The target is outer membrane protein OmpW.

Target sequence: MKISSVAMVISMGLASSTAYAHTANEMIIRGGPVYVHPQDKSDHVKVGGAKTDLKAKADNDTQLGLNFQYMVTDNIGVELLAATPFSHQVKLGGGNSTGLSGAHLGKIKHLPPTLSAVWYPLDSQYELQPYVGLGINYTFFFDEKLSREAKNAGFHGLDLDSSWGWAAQVGTDYTFNNNWLINAQIRYIDIETKATTHLGNTKVTANYKLDPWVAMIGVGYKF

Starting binder sequence: QLLSKERRKRKVKIVYLFMKIFMIEMKSYLDDDDDDDDDDDDEDIKVFEFMFDLFLGVVEIMKYLNGDDDEFDELIDKFKKKYDEYFKQ

Co-folded model of the target and the binder:
Amino acid sequence: MKISSVAMVISMGLASSTAYAHTANEMIIRGGPVYVHPQDKSDHVKVGGAKTDLKAKADNDTQLGLNFQYMVTDNIGVELLAATPFSHQVKLGGGNSTGLSGAHLGKIKHLPPTLSAVWYPLDSQYELQPYVGLGINYTFFFDEKLSREAKNAGFHGLDLDSSWGWAAQVGTDYTFNNNWLINAQIRYIDIETKATTHLGNTKVTANYKLDPWVAMIGVGYKF
Amino acid sequence: QLLSKERRKRKVKIVYLFMKIFMIEMKSYLDDDDDDDDDDDDEDIKVFEFMFDLFLGVVEIMKYLNGDDDEFDELIDKFKKKYDEYFKQ
Repeated sequence: MKISSVAMVISMGLASSTAYAHTANEMIIRGGPVYVHPQDKSDHVKVGGAKTDLKAKADNDTQLGLNFQYMVTDNIGVELLAATPFSHQVKLGGGNSTGLSGAHLGKIKHLPPTLSAVWYPLDSQYELQPYVGLGINYTFFFDEKLSREAKNAGFHGLDLDSSWGWAAQVGTDYTFNNNWLINAQIRYIDIETKATTHLGNTKVTANYKLDPWVAMIGVGYKF
Repeated sequence: QLLSKERRKRKVKIVYLFMKIFMIEMKSYLDDDDDDDDDDDDEDIKVFEFMFDLFLGVVEIMKYLNGDDDEFDELIDKFKKKYDEYFKQ
């Protein structure tokens, strides 16, 4: 078999896949790892209502994402992002006028379902389909837990308020046959909460901005 | 006409597989609890129920958008049966 024959077969395979970029009324389900990187932004912690130099910080987490999308037109879709709950370790940092800087406060979990409109600027003949999106996020916090260190220091109770915010994303789909694709996306989500705990009889609060960068890579199925 | 039915069955089966894997991982994540606080079990159940309800809502919308296709009824029933297996024991 000559090299020209192999090139013709490869070209035929590539040509057969170009007709199935996104089309109106198409549905897509995507699954894969989702990585959350909170930005270390918070207002200063208040102890007994008095502002301190203390701040709260959260670590990163990776979970399983599931993503649903419906194409309203060939170029515009509606997307829902879900993930298994994210878990973040929370530490106190910043200045140390209170003597509490460096303390491990505890752990929080949250779900950040996000509903977005997405726009695909390229026409449907291309297998590689970049997109941008804007959406609305609702974040629910649960299983807030103080560390043993924090409980021994006199902390009790930990509560984080739910959050409504906006989200923005860029991403791309690569369709490698009629129904299957690979996806990669990066999203910014506006998540802000009021965290409340108590140190002995003294109320401790902070307005905490997670405002995470969220990255996902996944496999998608068009149906 | 037979090909169309087989394509629909394959679509529903694949969609169910994605959702099943997610819900299995969700349950494993919530059951793999390194926390010693009993209050977590109640919130974990509510979180799992929320996600089930969300996905059920998504499937109902899919059914509507596909002209009330009977195969989405099968997906709904499989999903509800899986929920009962997780929580009726």

Every structure and outcome here is a computer prediction, and none has been checked by experiment.

## Candidate 1

Is Asp40Glu+Phe50Trp+Phe72Ile a gain or a loss for binding, in your view? A loss, by prediction.

On the binder's second helix, Trp50 keeps the phenylalanine's contact with the target's Leu111 and adds Pro113 and Phe140. However, Glu40 loses the aspartate's salt bridge to target Lys145, and Ile72 gives up a faint contact with Phe223. The lost bridge may matter, but the swaps cannot be separated. The starting design remains the parent sequence.

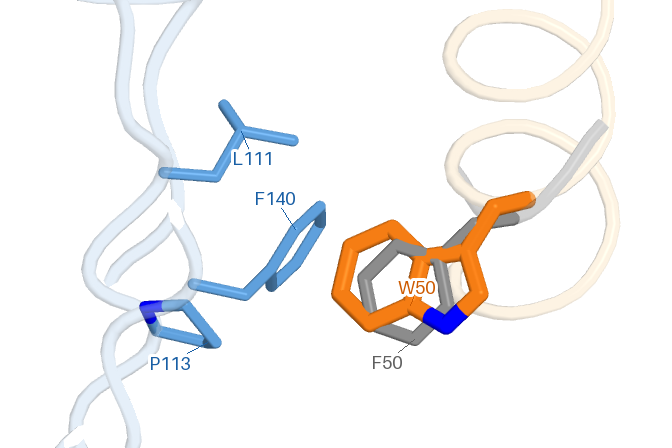
Phe50Trp beside Leu111, Pro113 and Phe140, with the old side chain gray, the new one orange and target residues blue. The close-ups each come from a single predicted structure, whose polar contacts are dashed; only those that persist from model to model count as bonds in the text.

## Candidate 2

Compared with the parent sequence, does Phe18Trp improve binding? No, predicted binding declines sharply.

Phe18, on the binder's first helix, lies against the target's Ile29, Arg30, Gly31, Leu66, Trp180 and Tyr221. With tryptophan, the binder has no reliable placement. A glycine in a strand can leave a hollow for a ring, and this one may be too small for tryptophan.

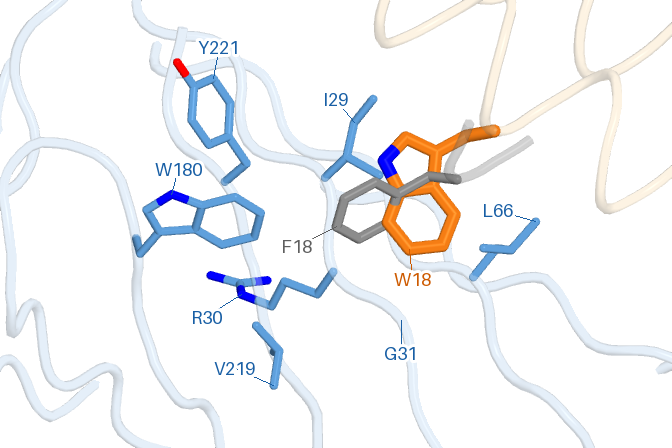
Phe18Trp among target Ile29, Gly31, Leu66, Trp180 and Tyr221.

## Candidate 3

Would you estimate that Val15Asn+Leu54Met+Met62Lys improves, impairs or maintains binding? It likely impairs it greatly, according to the prediction.

In the parent sequence, Val15 touches target Ile29 and Phe223, Leu54 touches Leu80, and Met62 touches Met27, Phe68 and Phe223. The candidate's position is uncertain, perhaps because an amide and a charge now face this greasy surface.

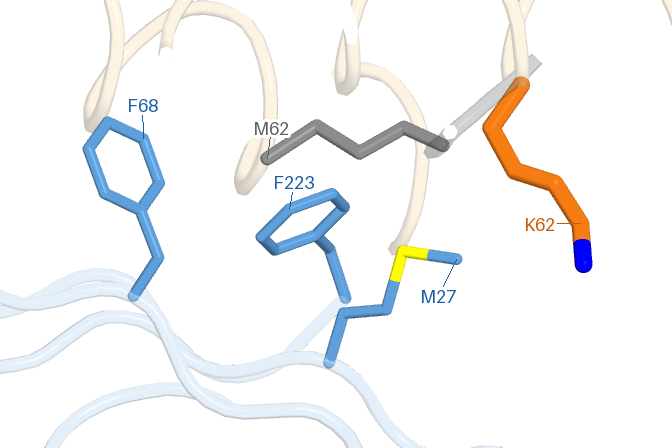
Met62Lys, laid onto the parent's pose, near target Met27, Phe68 and Phe223.

## Candidate 4

Does Phe18Met+Asp40Leu+Met62Trp affect how the binder holds the target? It seems to: modelled binding weakens greatly.

No dependable complex emerges. The binder loses its ring at 18 and the charge that pairs with target Lys145, while position 62 becomes much bulkier. Any of these could be responsible.

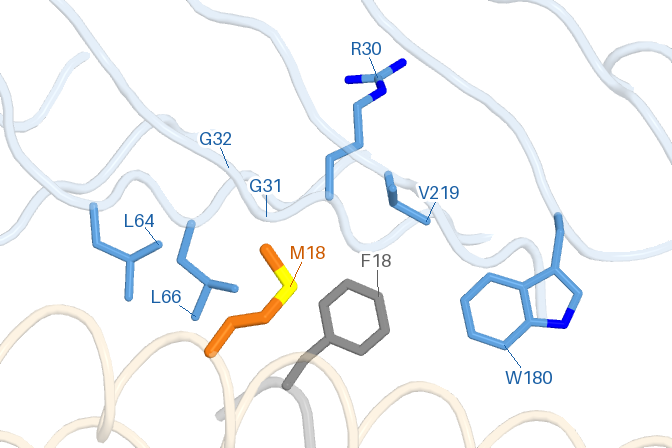
Phe18Met, laid onto the parent's pose, near target Gly31, Leu66 and Trp180.

## Candidate 5

Do you see Tyr29Glu as a gain or a loss? A gain, in the prediction.

Near the end of the binder's first helix, Tyr29 lies against target Pro85 and Lys109 and hydrogen-bonds to the Pro85 backbone. Glu29 instead hydrogen-bonds to Gln63 and makes a backbone hydrogen bond with Lys109. Binder Leu30 now reaches target Pro85 and Phe142, and binder Phe22 gains Ala82, so removing the ring may let the helix settle closer. This becomes the parent sequence.

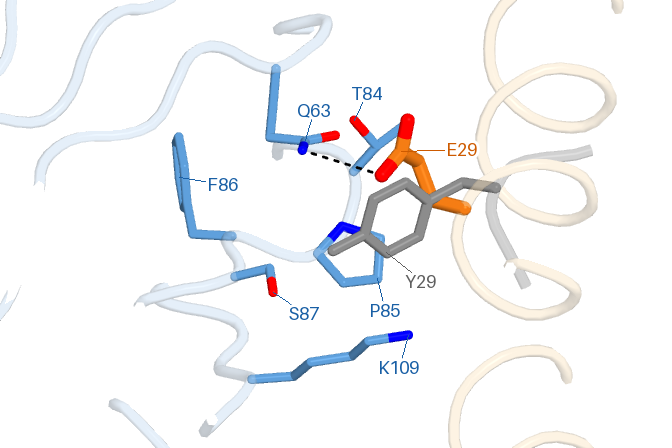
Tyr29Glu near target Gln63, Pro85 and Lys109.

## Candidate 6

Has Phe22Gln+Phe55Ala+Met62Leu improved on the parent sequence? No, computed binding falls steeply.

Binder Phe22 covers target residues Leu64 to Leu66 and Ala82 to Thr84, Phe55 meets Leu66, Phe68 and Ala82, and Met62 meets Met27 and Phe223. The candidate finds no convincing fit, plausibly because two rings leave the center of the interface together.

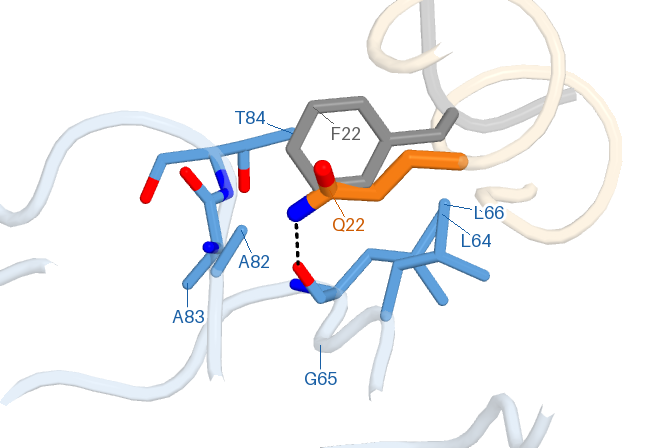
Phe22Gln near target Leu64, Gly65, Leu66 and Ala83.

## Candidate 7

Does Glu43Pro improve, impair or maintain binding? It is expected to impair it.

Early in the binder's second helix, Glu43 sits uncomfortably near the target's acidic Asp143 and Glu144, but it also rests on Phe142 and hydrogen-bonds to the Asp143 backbone. Proline only grazes Asp143. The lost contacts apparently outweigh any relief from repulsion.

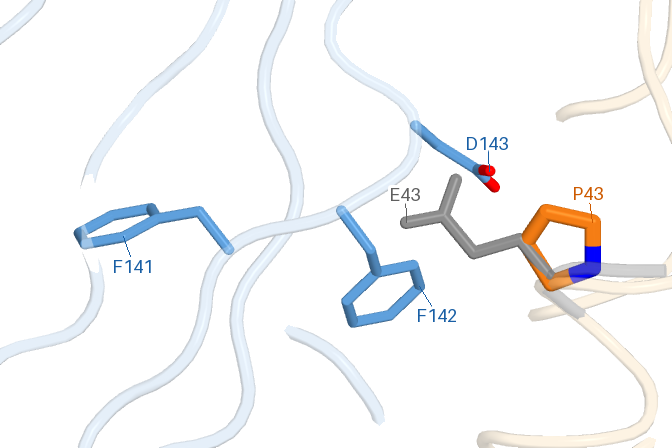
Glu43Pro beside target Phe142 and Asp143.

## Candidate 8

Does Leu30Pro make a difference? It seems to: predicted binding is far weaker.

Binder Leu30 spans target Pro85 and Phe142. With proline, the binder cannot be placed with confidence. Proline has less reach and lacks the backbone NH that a helix uses, so both packing and shape may suffer.

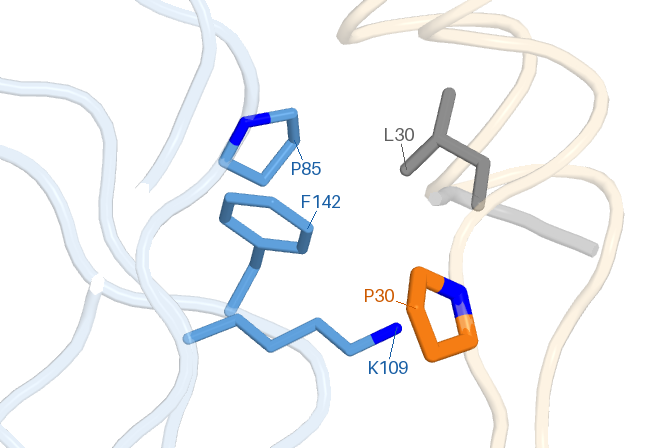
Leu30Pro, laid onto the parent's pose, near target Pro85 and Phe142.

## Candidate 9

Would you call Phe50Leu a gain or a loss? A large predicted loss.

Binder Phe50 rests on target Pro113 and Phe140, whereas leucine makes no lasting contact. Binder Val47 also loses Leu111, and Met51 loses Ala82. Hydrophobicity alone seems insufficient here, and the ring's reach may help seat the second helix.

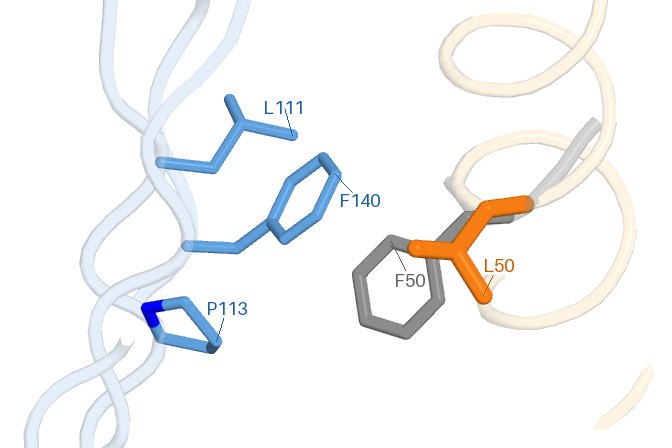
Phe50Leu near target Leu111, Pro113 and Phe140.

## Candidate 10

Against the parent sequence, does Lys11Leu+Asp35Gln+Asp36Trp bind better? No, modelled binding is much worse.

Binder Lys11 lies on target Tyr221 and Phe223. In the binder's acidic loop, Asp35 pairs with target Lys107, while Asp36 has no regular partner. The candidate has no trustworthy placement. Losing the salt bridge may contribute, though no swap is tested alone.

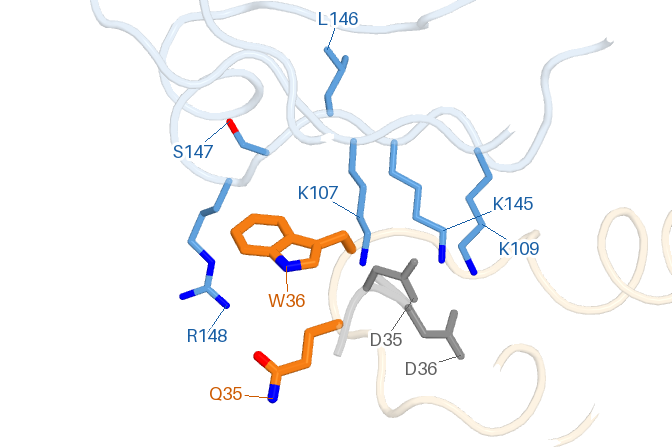
Asp35Gln and Asp36Trp, laid onto the parent's pose, near target Lys107, Lys109 and Lys145.

## Candidate 11

What is your estimate for Phe87Lys: does it improve, impair or maintain binding? It likely maintains predicted binding.

Neither side chain engages the target from this spot on the binder's third helix, which probably explains the tolerance. The parent sequence keeps Phe87.

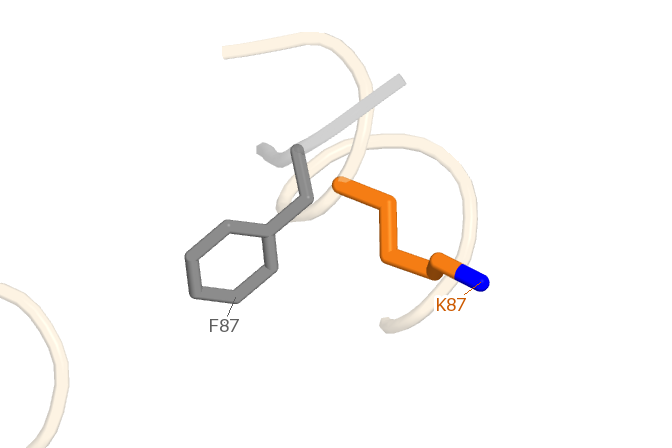
Phe87Lys, with no target residue close enough to draw.

## Candidate 12

Does Glu29Lys affect binding? It doesn't appear to in the prediction.

Binder Lys29 still leans on target Gln63 but lacks both of the glutamate's hydrogen bonds. Since opposite charges do about equally well, the earlier gain probably owes more to replacing tyrosine with a slender, flexible chain than to those bonds. Glu29 stays.

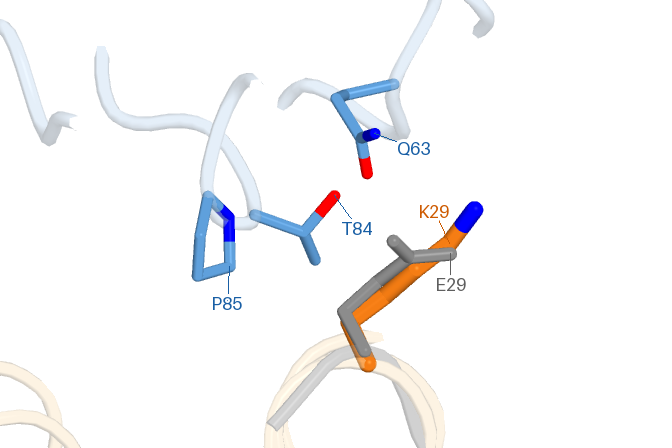
Glu29Lys near target Gln63, Thr84 and Pro85.

## Candidate 13

Is Val47His a gain or a loss? Seemingly a heavy loss, as computed.

Val47, on the binder's second helix, nestles against target Leu111 and Phe142. Histidine leaves the binding arrangement unresolved, perhaps being too large and polar for this nonpolar site.

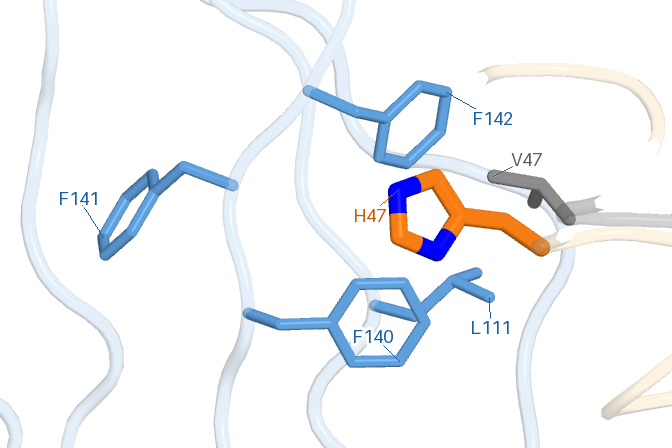
Val47His, laid onto the parent's pose, near target Leu111, Phe140 and Phe142.

## Candidate 14

Does Phe22Gln+Asp44Tyr+Leu54Ile improve on the parent sequence? No, predicted binding drops a long way.

The swaps remove a binder charge near target Asp143, reshape the side chain touching Leu80, and again take the ring off the patch around Gly65. No credible fit results. Both candidates carrying Phe22Gln fare badly, which casts suspicion on that swap without isolating it.

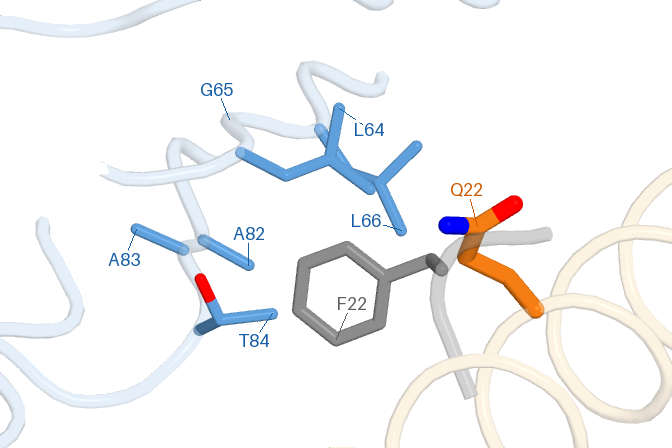
Phe22Gln near target Leu64, Gly65, Ala82 and Thr84.

## Candidate 15

Should Leu30Ile improve, impair or maintain binding? The prediction is that it impairs it severely.

Isoleucine loses the leucine's hold on target Pro85 and Phe142. Binder Glu29 also parts from Gln63, and Met51 from Ala82. The two isomers branch at different points, so this result, like the proline one, suggests that leucine's shape matters.

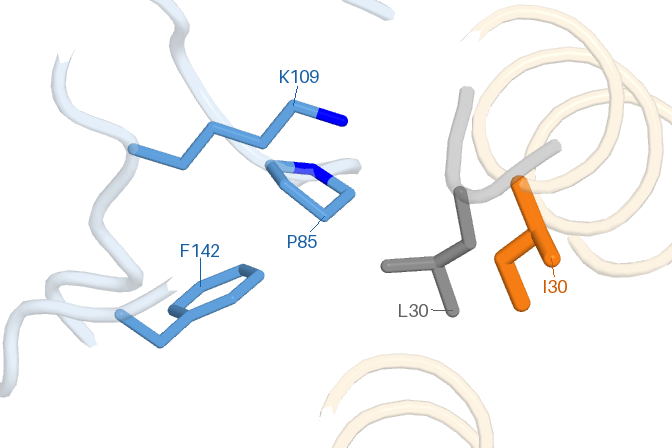
Leu30Ile near target Pro85, Lys109 and Phe142.

## Candidate 16

Does Glu25Phe+Glu29Thr+Asp32Glu change binding? It seems to: computed binding weakens.

Binder Phe25 touches the same target residues as the glutamate, Leu64 and Thr84, and loop position 32 stays unengaged. Thr29 only brushes its target neighbors and loses the Gln63 hydrogen bond. Binder Phe18, Leu30 and Met51 lose Tyr221, Pro85 and Ala82, respectively. The helices may sit less well, but the responsible swap is unclear.

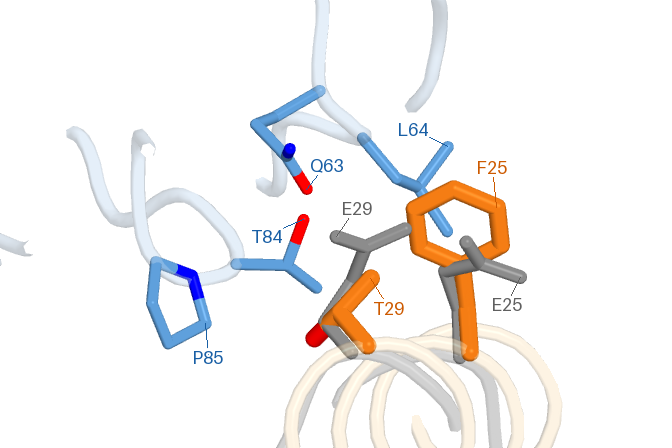
Glu25Phe and Glu29Thr near target Gln63, Leu64, Thr84 and Pro85.

## Candidate 17

In your view, is Lys11Asn+Lys13Glu+Asp32Lys a gain or a loss? A predicted gain.

Binder Asn11 keeps the lysine's contacts with target Tyr221 and Phe223 and adds a hydrogen bond to Tyr221. Position 13 stays clear of the target, and Lys32 just skims target Lys109. Meanwhile, binder Phe18 loses Tyr221 and Met62 loses Phe223. The new hydrogen bond could explain the gain, but no swap can take sole credit. All three are kept.

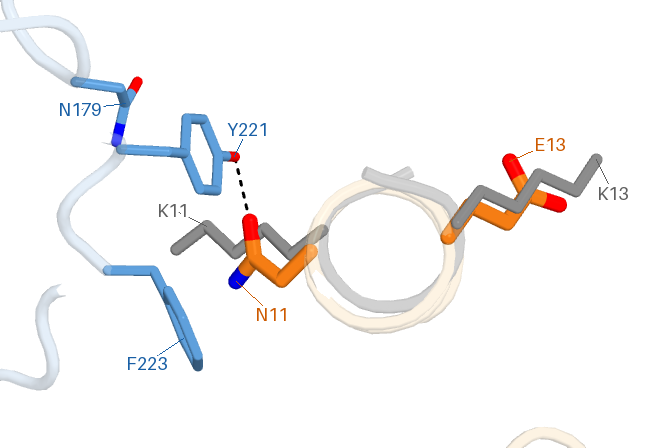
Lys11Asn and Lys13Glu near target Asn179, Tyr221 and Phe223.

## What OmpW asks of a binder

The best design carries Lys11Asn+Lys13Glu+Tyr29Glu+Asp32Lys. It has a confidently modelled interface and is predicted to bind far better than the starting design.

Final binder sequence: QLLSKERRKRNVEIVYLFMKIFMIEMKSELDKDDDDDDDDDDEDIKVFEFMFDLFLGVVEIMKYLNGDDDEFDELIDKFKKKYDEYFKQ

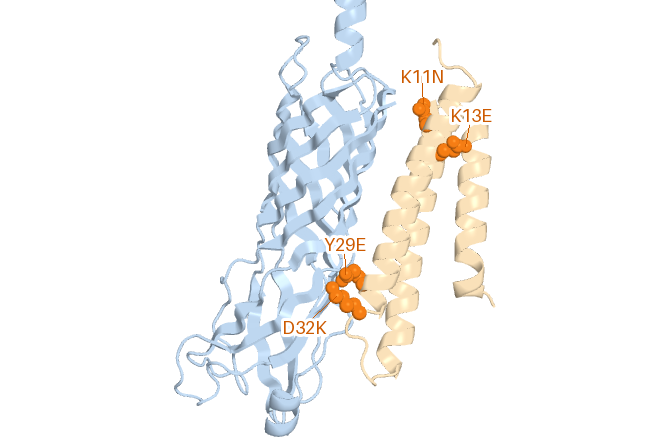
The final complex, with the target pale blue, the binder pale orange and the changed side chains as orange spheres.

The predictions favor two helices laying closely fitted nonpolar side chains across the target's strands. Single swaps give the firmest support to binder Phe18 over target Gly31, Leu30 against Pro85 and Phe142, Val47 against Leu111 and Phe142, and Phe50 against Pro113 and Phe140. Binder Val15, Phe22, Leu54, Phe55 and Met62 extend that surface, although they are changed only in combination.

At the edges, the predictions favor polar residues on the binder: a flexible Glu or Lys at 29 beside target Gln63, Glu43 against the Asp143 backbone, and possibly Asn11 at Tyr221 and aspartates facing Lys107 and Lys145. They disfavor proline at 30 or 43 and polar side chains on the nonpolar face. Even conservative swaps can be costly where the fit is close, as with tryptophan at 18, isoleucine at 30 and leucine at 50.